Mutations in an antibody Fv against YuzD

Target, the disulfide oxidoreductase YuzD from Bacillales: MSYTVNVYGRDVQCASCVNAPSSKDTHDWLGALFTKKFPNEDIKVNYIDMDKDENLSDYDQELIEQVDNDELFYPLVTINDEVVQDGYVQLKPIMKWFENKGINA

Starting Fv, numbered sequentially along each chain: VH: QVQLVQSGAEVKKPGASVKVSCKGSGYDIEDFVLHWVRQAPGQRLEWIGEIDNYDGDKRYNQKFKGRVTLTVDISASTAYMELSSLRSEDTAVYYCARAQSGGYYFDIWGQGTLVTVSS VL: DVVMTQSPLSLPVTPGEPASISCRSSQSLLHSNGNTYLNWYLQKPGQSPQLLIYGVSKRFSGVPDRFSGSGSGTDFTLKISRVEAEDVGVYYCMQVHIGDDTFGQGTKVEIK

Modelled complex:
């Protein structure tokens, strides 16, 4: 089964996020994480620039609108169009999502 | 504050073993990987191995073939590196360093532990 | 193992002037996922190493913007736009994820 991981983010760092990873740092980290923990799975990790990218899907636009309305926070991570985390992306919820699908590291 | 504090200097004879400790504080060690790196006098840094405290996965530099053992005691927030069958060329400063689980860069380093191997 | 080769090995500098350190790998560091896991560390005299640059060009938190990294494939560069006295020490490049992790020989930067 293929897994599509989308990291929605912005170049602008969150004002309250001193020493927090940027959206691109989160994308970089997830790429490294899946390479190490799931080397035999078909996982694609994409970065979606909420300000610059064009031709986004209706779903992408709905998520970006929720971020703009302070209902969700960036960096925002989806896996196969399921929101997994927003704001501060942590290891355990990401790993739990795959575990719930029967995928273990 | 986040820090790694290592055990003190050791003097060993060839053929002995050494066990260096690395205590983490100020963070949840279960979300991190502990790496071990050494530096012989006047030499480059050399990666020894890693232990992922999230799942216990370990990776060892092939050069150390069966001489190194990495362990962690989660309740004590302490990682250990044991190096056996010591030789004079194992004389070095041994560092622990952390990376986020899945990460690839070391953001915090211990202060180093000098291990001297001499007859 | 991937061999990391730095040049120069010794780099005397005058404060206020630029410095450049080369790191070359024995094989491409471009991972199949499209990323390159090449880091730069500084070891100041008598200290543990500290991270400067990760992922070729990303400055670690608190690292001054006079430090920049660039490169791809097998060829990488660390630049210091204006060297300060506190920048003395040994600079190491490091590759991750291509076999066992490996460091370059180090480049000793010192005030001349």
């Amino acid at each position: 089964m293929s897994y599509t991981v989308n990291v929605y983010g912005r170049d602008v760092q969150c004002a309250s996020c001193v020493n927090a990873p940027s959206s691109k740092d989160t994308h970089d980290w997830l790429g490294a994480l899946f390479t190490k923990k799931f080397p035999n799975e078909d996982i694609k990790v994409n970065y979606i620039d909420m300000d610059k990218d064009e031709n986004l899907s209706d779903y992408d636009q709905e998520l970006i609108e929720q971020v703009d309305n302070d209902e969700l926070f960036y960096p925002l991570v989806t896996i196969n169009d399921e929101v997994v985390q927003d704001g501060y992306v942590q290891l355990k919820p990401i790993m739990k999502w795959f575990e719930n699908k029967g995928i273990n590291a | 504050q986040v820090q790694l504090v290592q055990s003190g200097a050791e003097v060993k004879k060839p053929g002995a073993s050494v066990k260096v400790s690395c205590k983490g504080s100020g963070y949840d060690i279960e979300d991190f990987v502990l790496h071990w790196v050494r530096q012989a006098p006047g030499q480059r840094l050399e990666w020894i191995g890693e232990i992922d405290n999230y799942d216990g996965d370990k990776r060892y530099n092939q050069k150390f073939k069966g001489r190194v053992t990495l362990t962690v005691d989660i309740s004590a927030s302490t990682a250990y590196m044991e190096l056996s069958s010591l030789r004079s060329e194992d004389t070095a400063v041994y560092y622990c360093a952390r990376a986020q689980s899945g990460g690839y860069y070391f953001d915090i380093w211990g202060q180093g532990t000098l291990v001297t191997v001499s007859s | 193992d991937v061999v990391m080769t730095q040049s120069p090995l010794s780099l005397p500098v005058t404060p206020g002037e630029p410095a450049s350190i080369s790191c070359r790998s024995s094989q491409s560091l471009l991972h199949s996922n499209g990323n390159t896991y090449l880091n730069w560390y500084l070891q100041k005299p008598g200290q543990s190493p500290q991270l400067l640059i990760y992922g070729v060009s990303k400055r670690f938190s608190g690292v001054p913007d006079r430090f920049s990294g660039s490169g791809s494939g097998t060829d990488f560069t660390l630049k210091i736009s204006r060297v300060e006295a506190e920048d003395v020490g040994v600079y190491y490049c490091m590759q991750v994820h291509i076999g066992d992790d490996t460091f370059g020989q180090g480049t000793k930067v010192e005030i001349k």

All structures and binding effects described here were computed rather than measured.

1. When light-chain S61V was introduced, the predicted verdict for binding was no change. Neither serine nor valine at this CDR-L2 position made lasting contact with the target, which probably explains the indifference. The starting design remained the running best.

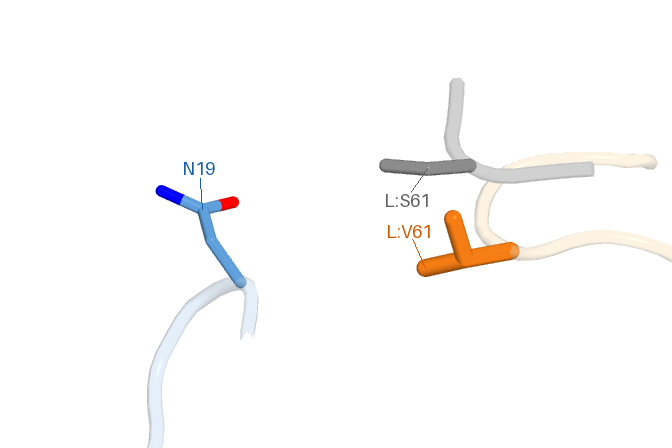
Light-chain S61V near target Asn19, with the old side chain in gray, the new one in orange and the target residue in blue. The close-ups each come from a single predicted structure, whose polar contacts are dashed; the discussion ignores those that don't recur across predictions.

2. The heavy-chain D52E+D55Y variant was predicted to associate less readily than the running best. Both CDR-H2 aspartates had formed salt bridges with target Lys37. Disturbing that pairing was a plausible cause, but the variant could not be placed reliably on the target, and neither mutation could be blamed alone.

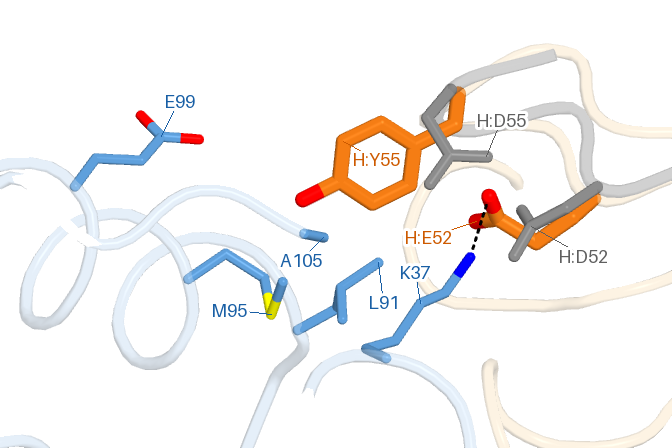
Heavy-chain D52E+D55Y with target Lys37, Leu91 and Met95.

3. For heavy-chain Q100Y, predicted affinity was similar to that of the running best. In CDR-H3, glutamine had rested against target Trp29, while tyrosine reached both Trp29 and Pro21. The ring's extra contact brought no evident benefit, and it was not kept.

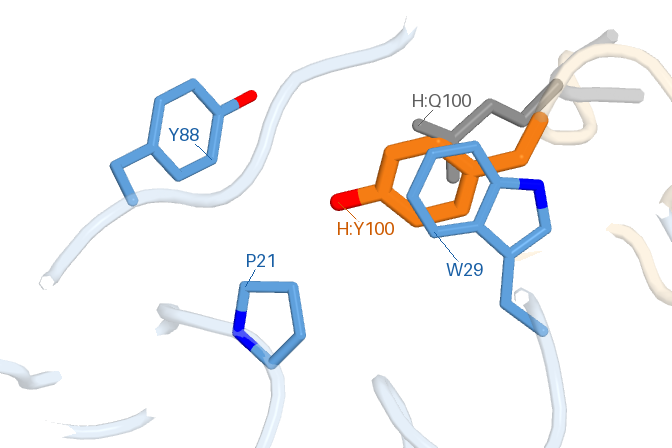
Heavy-chain Q100Y with target Pro21, Trp29 and Tyr88.

4. The heavy-chain mutation S101M was made, and the computed outcome for binding was a decline. This CDR-H3 serine had made a backbone hydrogen bond to target Trp29 and lain against Leu91. The long, flexible methionine may have fitted poorly, but its modelled placement was too uncertain to show why.

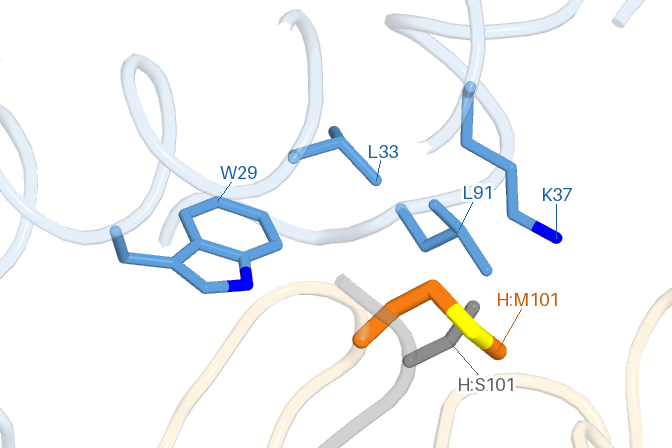
Heavy-chain S101M with target Trp29, Leu33, Lys37 and Leu91.

5. The binder with heavy-chain Q100R was predicted to outbind the running best by a wide margin. Arginine kept the packing against target Trp29 and added a hydrogen bond to the Val89 backbone. Its long stem and hydrogen-donating tip seemed to suit an aromatic surface beside an accessible loop backbone. Elsewhere, heavy-chain Asp31 gained contact with target Leu91, and light-chain Tyr54 with target Asp25 and Asp28, while some packing against target Lys92 and Thr35 was lost. This became the running best.

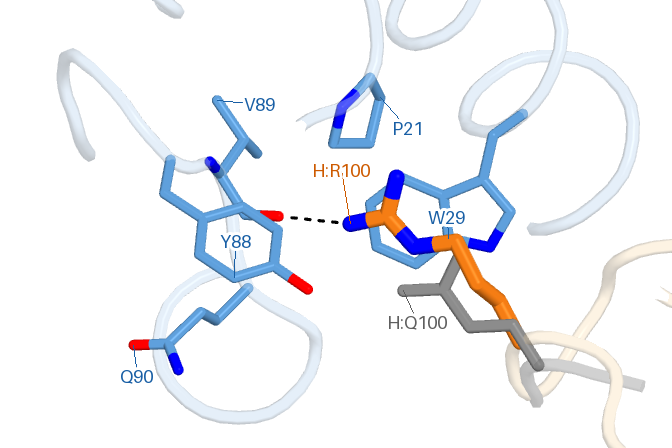
Heavy-chain Q100R with target Trp29, Tyr88 and Val89.

6. Light-chain Y37L+D100P, placed in the running best, shifted predicted binding unfavorably. Tyr37 in CDR-L1 had only grazed target Ala32, leucine made no lasting contact, and CDR-L3 position 100 made none before or after. Heavy-chain Tyr104 lost its hold on target Asp28 and Ala32, so the harm may have been indirect, through altered loop support.

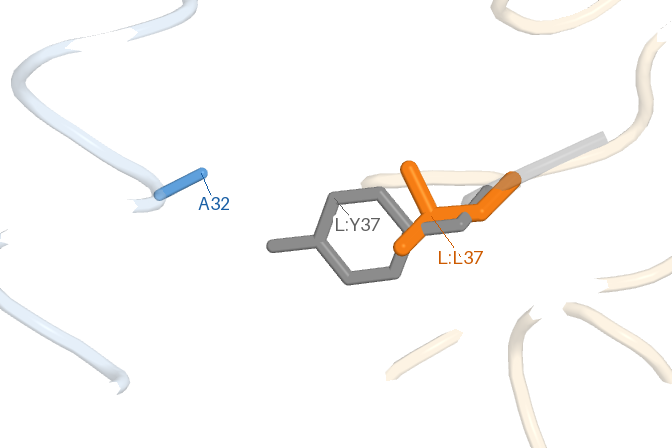
Light-chain Y37L with target Ala32.

7. When heavy-chain R100Q+G103I was introduced, the predicted verdict for binding was severe impairment. No dependable model of the complex emerged. The reversion removed the arginine that had bonded to target Val89, which trial 5 suggested would be costly. Gly103 in CDR-H3 had only brushed target Trp29, and any further penalty from the bulkier isoleucine was unresolved.

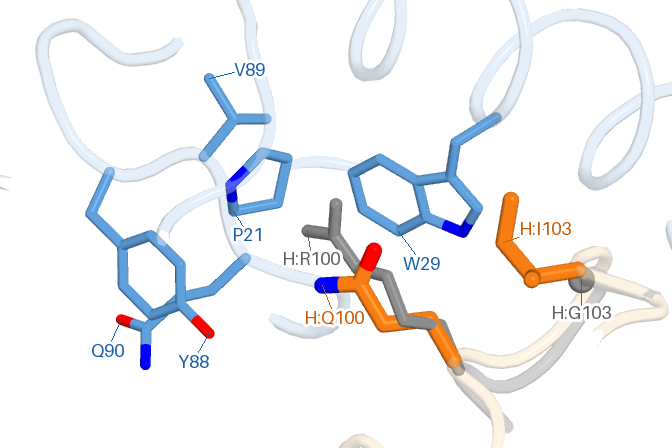
Heavy-chain R100Q+G103I with target Pro21, Trp29 and Val89.

8. The variant with heavy-chain Y104L + light-chain H31L was expected to associate less readily than the running best. Leucine preserved the CDR-H3 tyrosine's packing against target Asp28 and Ala32 but could not replace its hydrogen bond to Asp28. Light-chain Tyr54 also lost contact with that aspartate. Light-chain position 31 had no stable target partner either way, making the heavy-chain mutation the likelier cause.

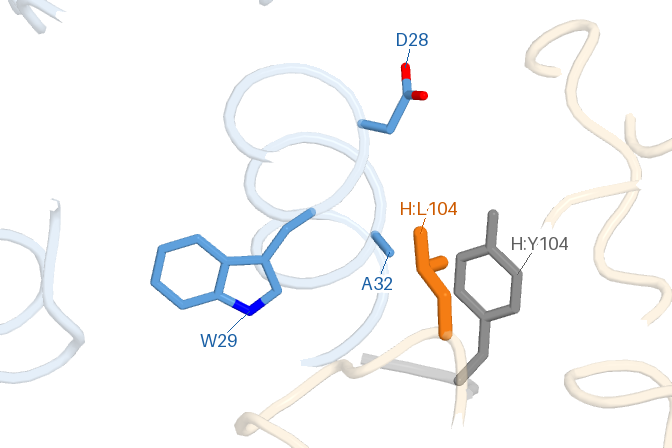
Heavy-chain Y104L with target Asp28, Trp29 and Ala32.

9. For heavy-chain D55Q+R100W, computed affinity was far lower than that of the running best. Gln55 reduced the salt bridge with target Lys37 to a hydrogen bond. Trp100 lay against target Trp29 and Tyr88 but lacked the bond to the Val89 backbone. Aromatic packing apparently could not make up for these polar losses, whose separate costs were unknown.

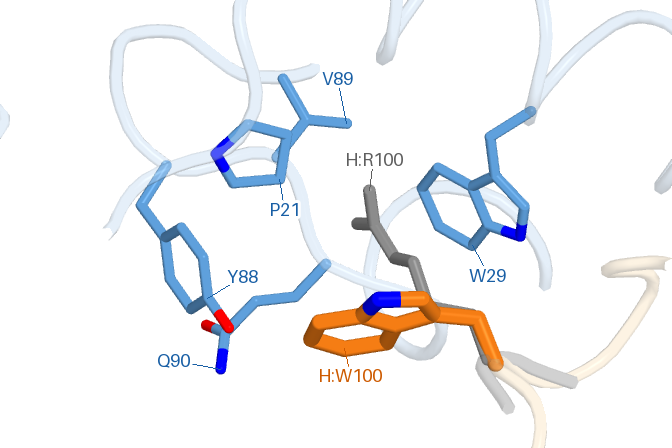
Heavy-chain R100W with target Trp29, Tyr88 and Val89.

10. The heavy-chain mutation Y54L was made, and predicted binding declined steeply. The CDR-H2 tyrosine had spanned target Leu91 and Met95, whereas leucine reached only Leu91. This helical patch seemed to need the ring's reach and breadth, which hydrophobicity alone did not supply.

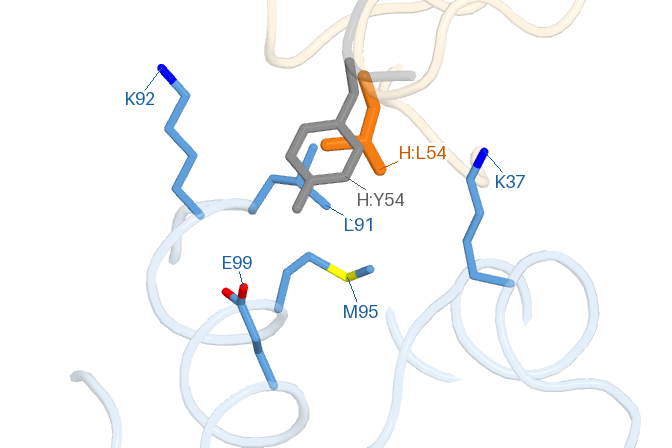
Heavy-chain Y54L with target Leu91, Lys92 and Met95.

11. The binder with heavy-chain R100Q + light-chain N33D was predicted to fall far short of the running best. In CDR-L1, aspartate kept the contact with target Thr35 and added a hydrogen bond to it. Heavy-chain Gln100 still met target Trp29 but did not bond to Val89, again suggesting that the backbone bond mattered.

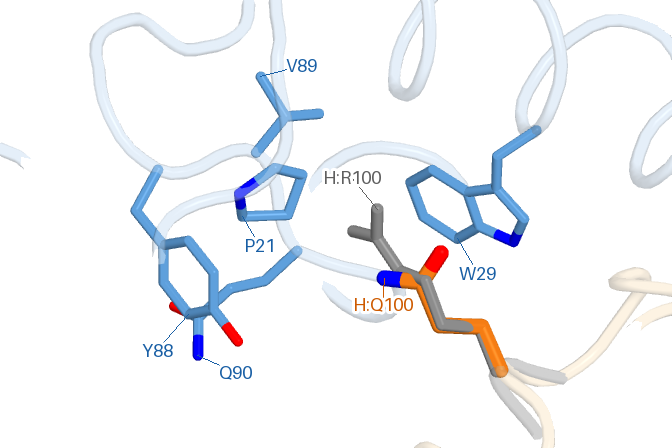
Heavy-chain R100Q with target Trp29, Tyr88 and Val89.

12. Heavy-chain D31E+S101I, placed in the running best, shifted predicted binding favorably. In CDR-H1, Asp31 had simply touched target Leu91; the longer glutamate lay against Gln90 and Leu91 and hydrogen-bonded to the backbone of Leu91 and Lys92. Heavy-chain Ile101 kept the backbone bond to target Trp29, trading the hydrogen bond that serine by then made to Lys37 for packing against Lys36 and Leu91. New salt bridges joined heavy-chain Asp52 to target Lys36 and light-chain Lys58 to target Asp25, although heavy-chain Tyr104 lost its contacts. Neither mutation could be credited alone, and both were carried forward in the new running best.

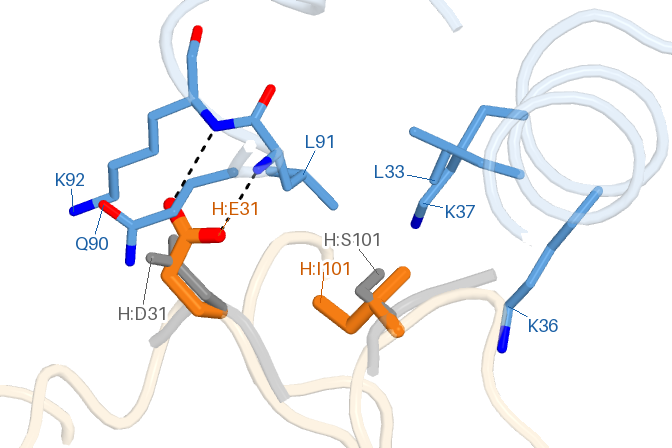
Heavy-chain D31E+S101I with target Lys36, Gln90, Leu91 and Lys92.

13. When light-chain H31L was introduced alone, the predicted verdict for binding was no change. Neither side chain at this CDR-L1 position engaged the target steadily, and the mutation was not kept. This supported heavy-chain Y104L as the cause in trial 8, albeit on a different background.

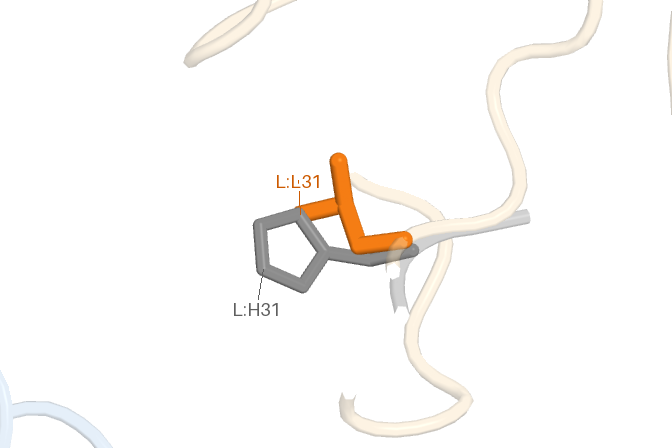
Light-chain H31L, with no target residue close enough to be drawn.

14. The variant with heavy-chain G102D + light-chain S61A was predicted to associate less readily than the running best. The CDR-H3 glycine had skimmed target Trp29, Ala32, Leu33 and Lys36; aspartate pressed against Ala32, Leu33 and Lys36 and formed a salt bridge with the lysine. Light-chain Ala61 still touched target Asn19 but lost the hydrogen bond that serine had acquired. That loss, or the cost of burying a charge against the helix, may have outweighed the new bridge.

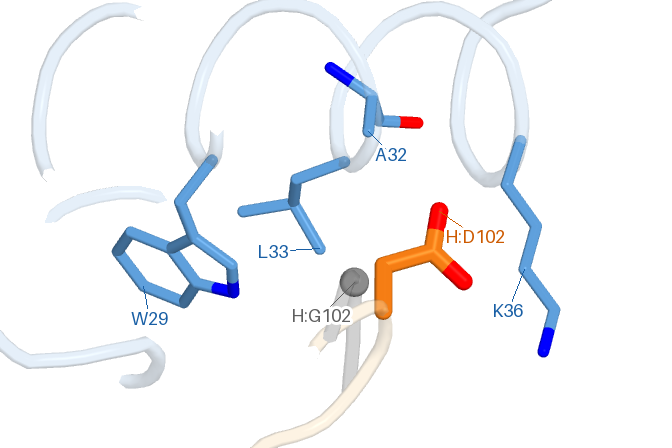
Heavy-chain G102D with target Trp29, Ala32, Leu33 and Lys36.

15. For heavy-chain D55Y, modelled affinity was far lower than that of the running best. Tyrosine replaced the salt bridge to target Lys37 with packing against Lys37 and Ala105. The salt bridges gained in trial 12 also disappeared, and heavy-chain Tyr54 exchanged target Met95 for Lys92. Together with trials 2 and 9, this pointed to a need for negative charge at heavy-chain position 55.

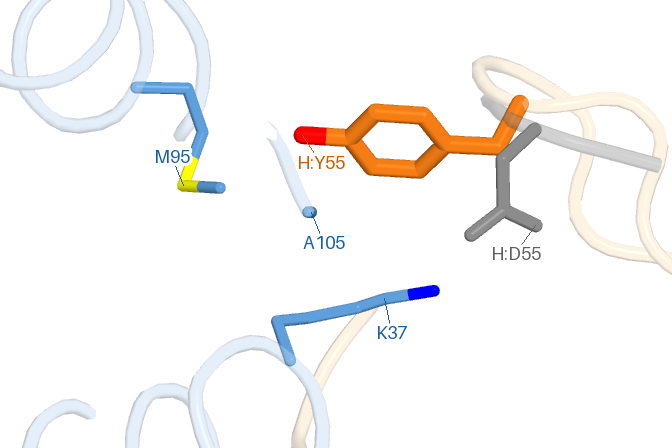
Heavy-chain D55Y with target Lys37, Met95 and Ala105.

The best design overall came from trial 12 and carried heavy-chain D31E+Q100R+S101I. It was predicted to bind far better than the starting Fv, with moderate confidence in its modelled interface.

Final Fv: VH: QVQLVQSGAEVKKPGASVKVSCKGSGYDIEEFVLHWVRQAPGQRLEWIGEIDNYDGDKRYNQKFKGRVTLTVDISASTAYMELSSLRSEDTAVYYCARARIGGYYFDIWGQGTLVTVSS VL: DVVMTQSPLSLPVTPGEPASISCRSSQSLLHSNGNTYLNWYLQKPGQSPQLLIYGVSKRFSGVPDRFSGSGSGTDFTLKISRVEAEDVGVYYCMQVHIGDDTFGQGTKVEIK

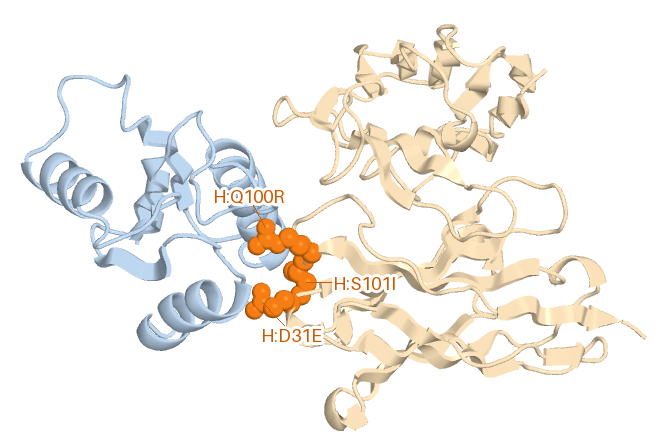
The whole final complex, with the target in pale blue, the binder in pale orange and the heavy-chain D31E+Q100R+S101I side chains as orange spheres.

The predictions favored an interface carried mainly by the heavy chain. The best-supported choices were heavy-chain Arg100, lying on target Trp29 and bonding to the Val89 backbone; an aromatic heavy-chain Tyr54 across target Leu91 and Met95; and an acidic heavy-chain Asp55 facing target Lys37. Heavy-chain Glu31 and Ile101 were favored as a pair, offering a longer acid for the target backbone and a branched hydrophobe for packing. In the final model, heavy-chain Asp52 also paired with target Lys36 and Lys37, and heavy-chain Asp28 and Glu30 with target Lys92. Light-chain Tyr54 and Lys58 made polar contacts with target Asp25, as light-chain Ser61 did with target Asn19.

On the heavy chain, the predictions argued against neutralizing Asp55, shortening Tyr54 to leucine, replacing Arg100 or putting methionine at position 101, and less certainly against aspartate at 102 or leucine at 104. They gave no reason to trade a salt bridge or a backbone hydrogen bond for extra aromatic packing.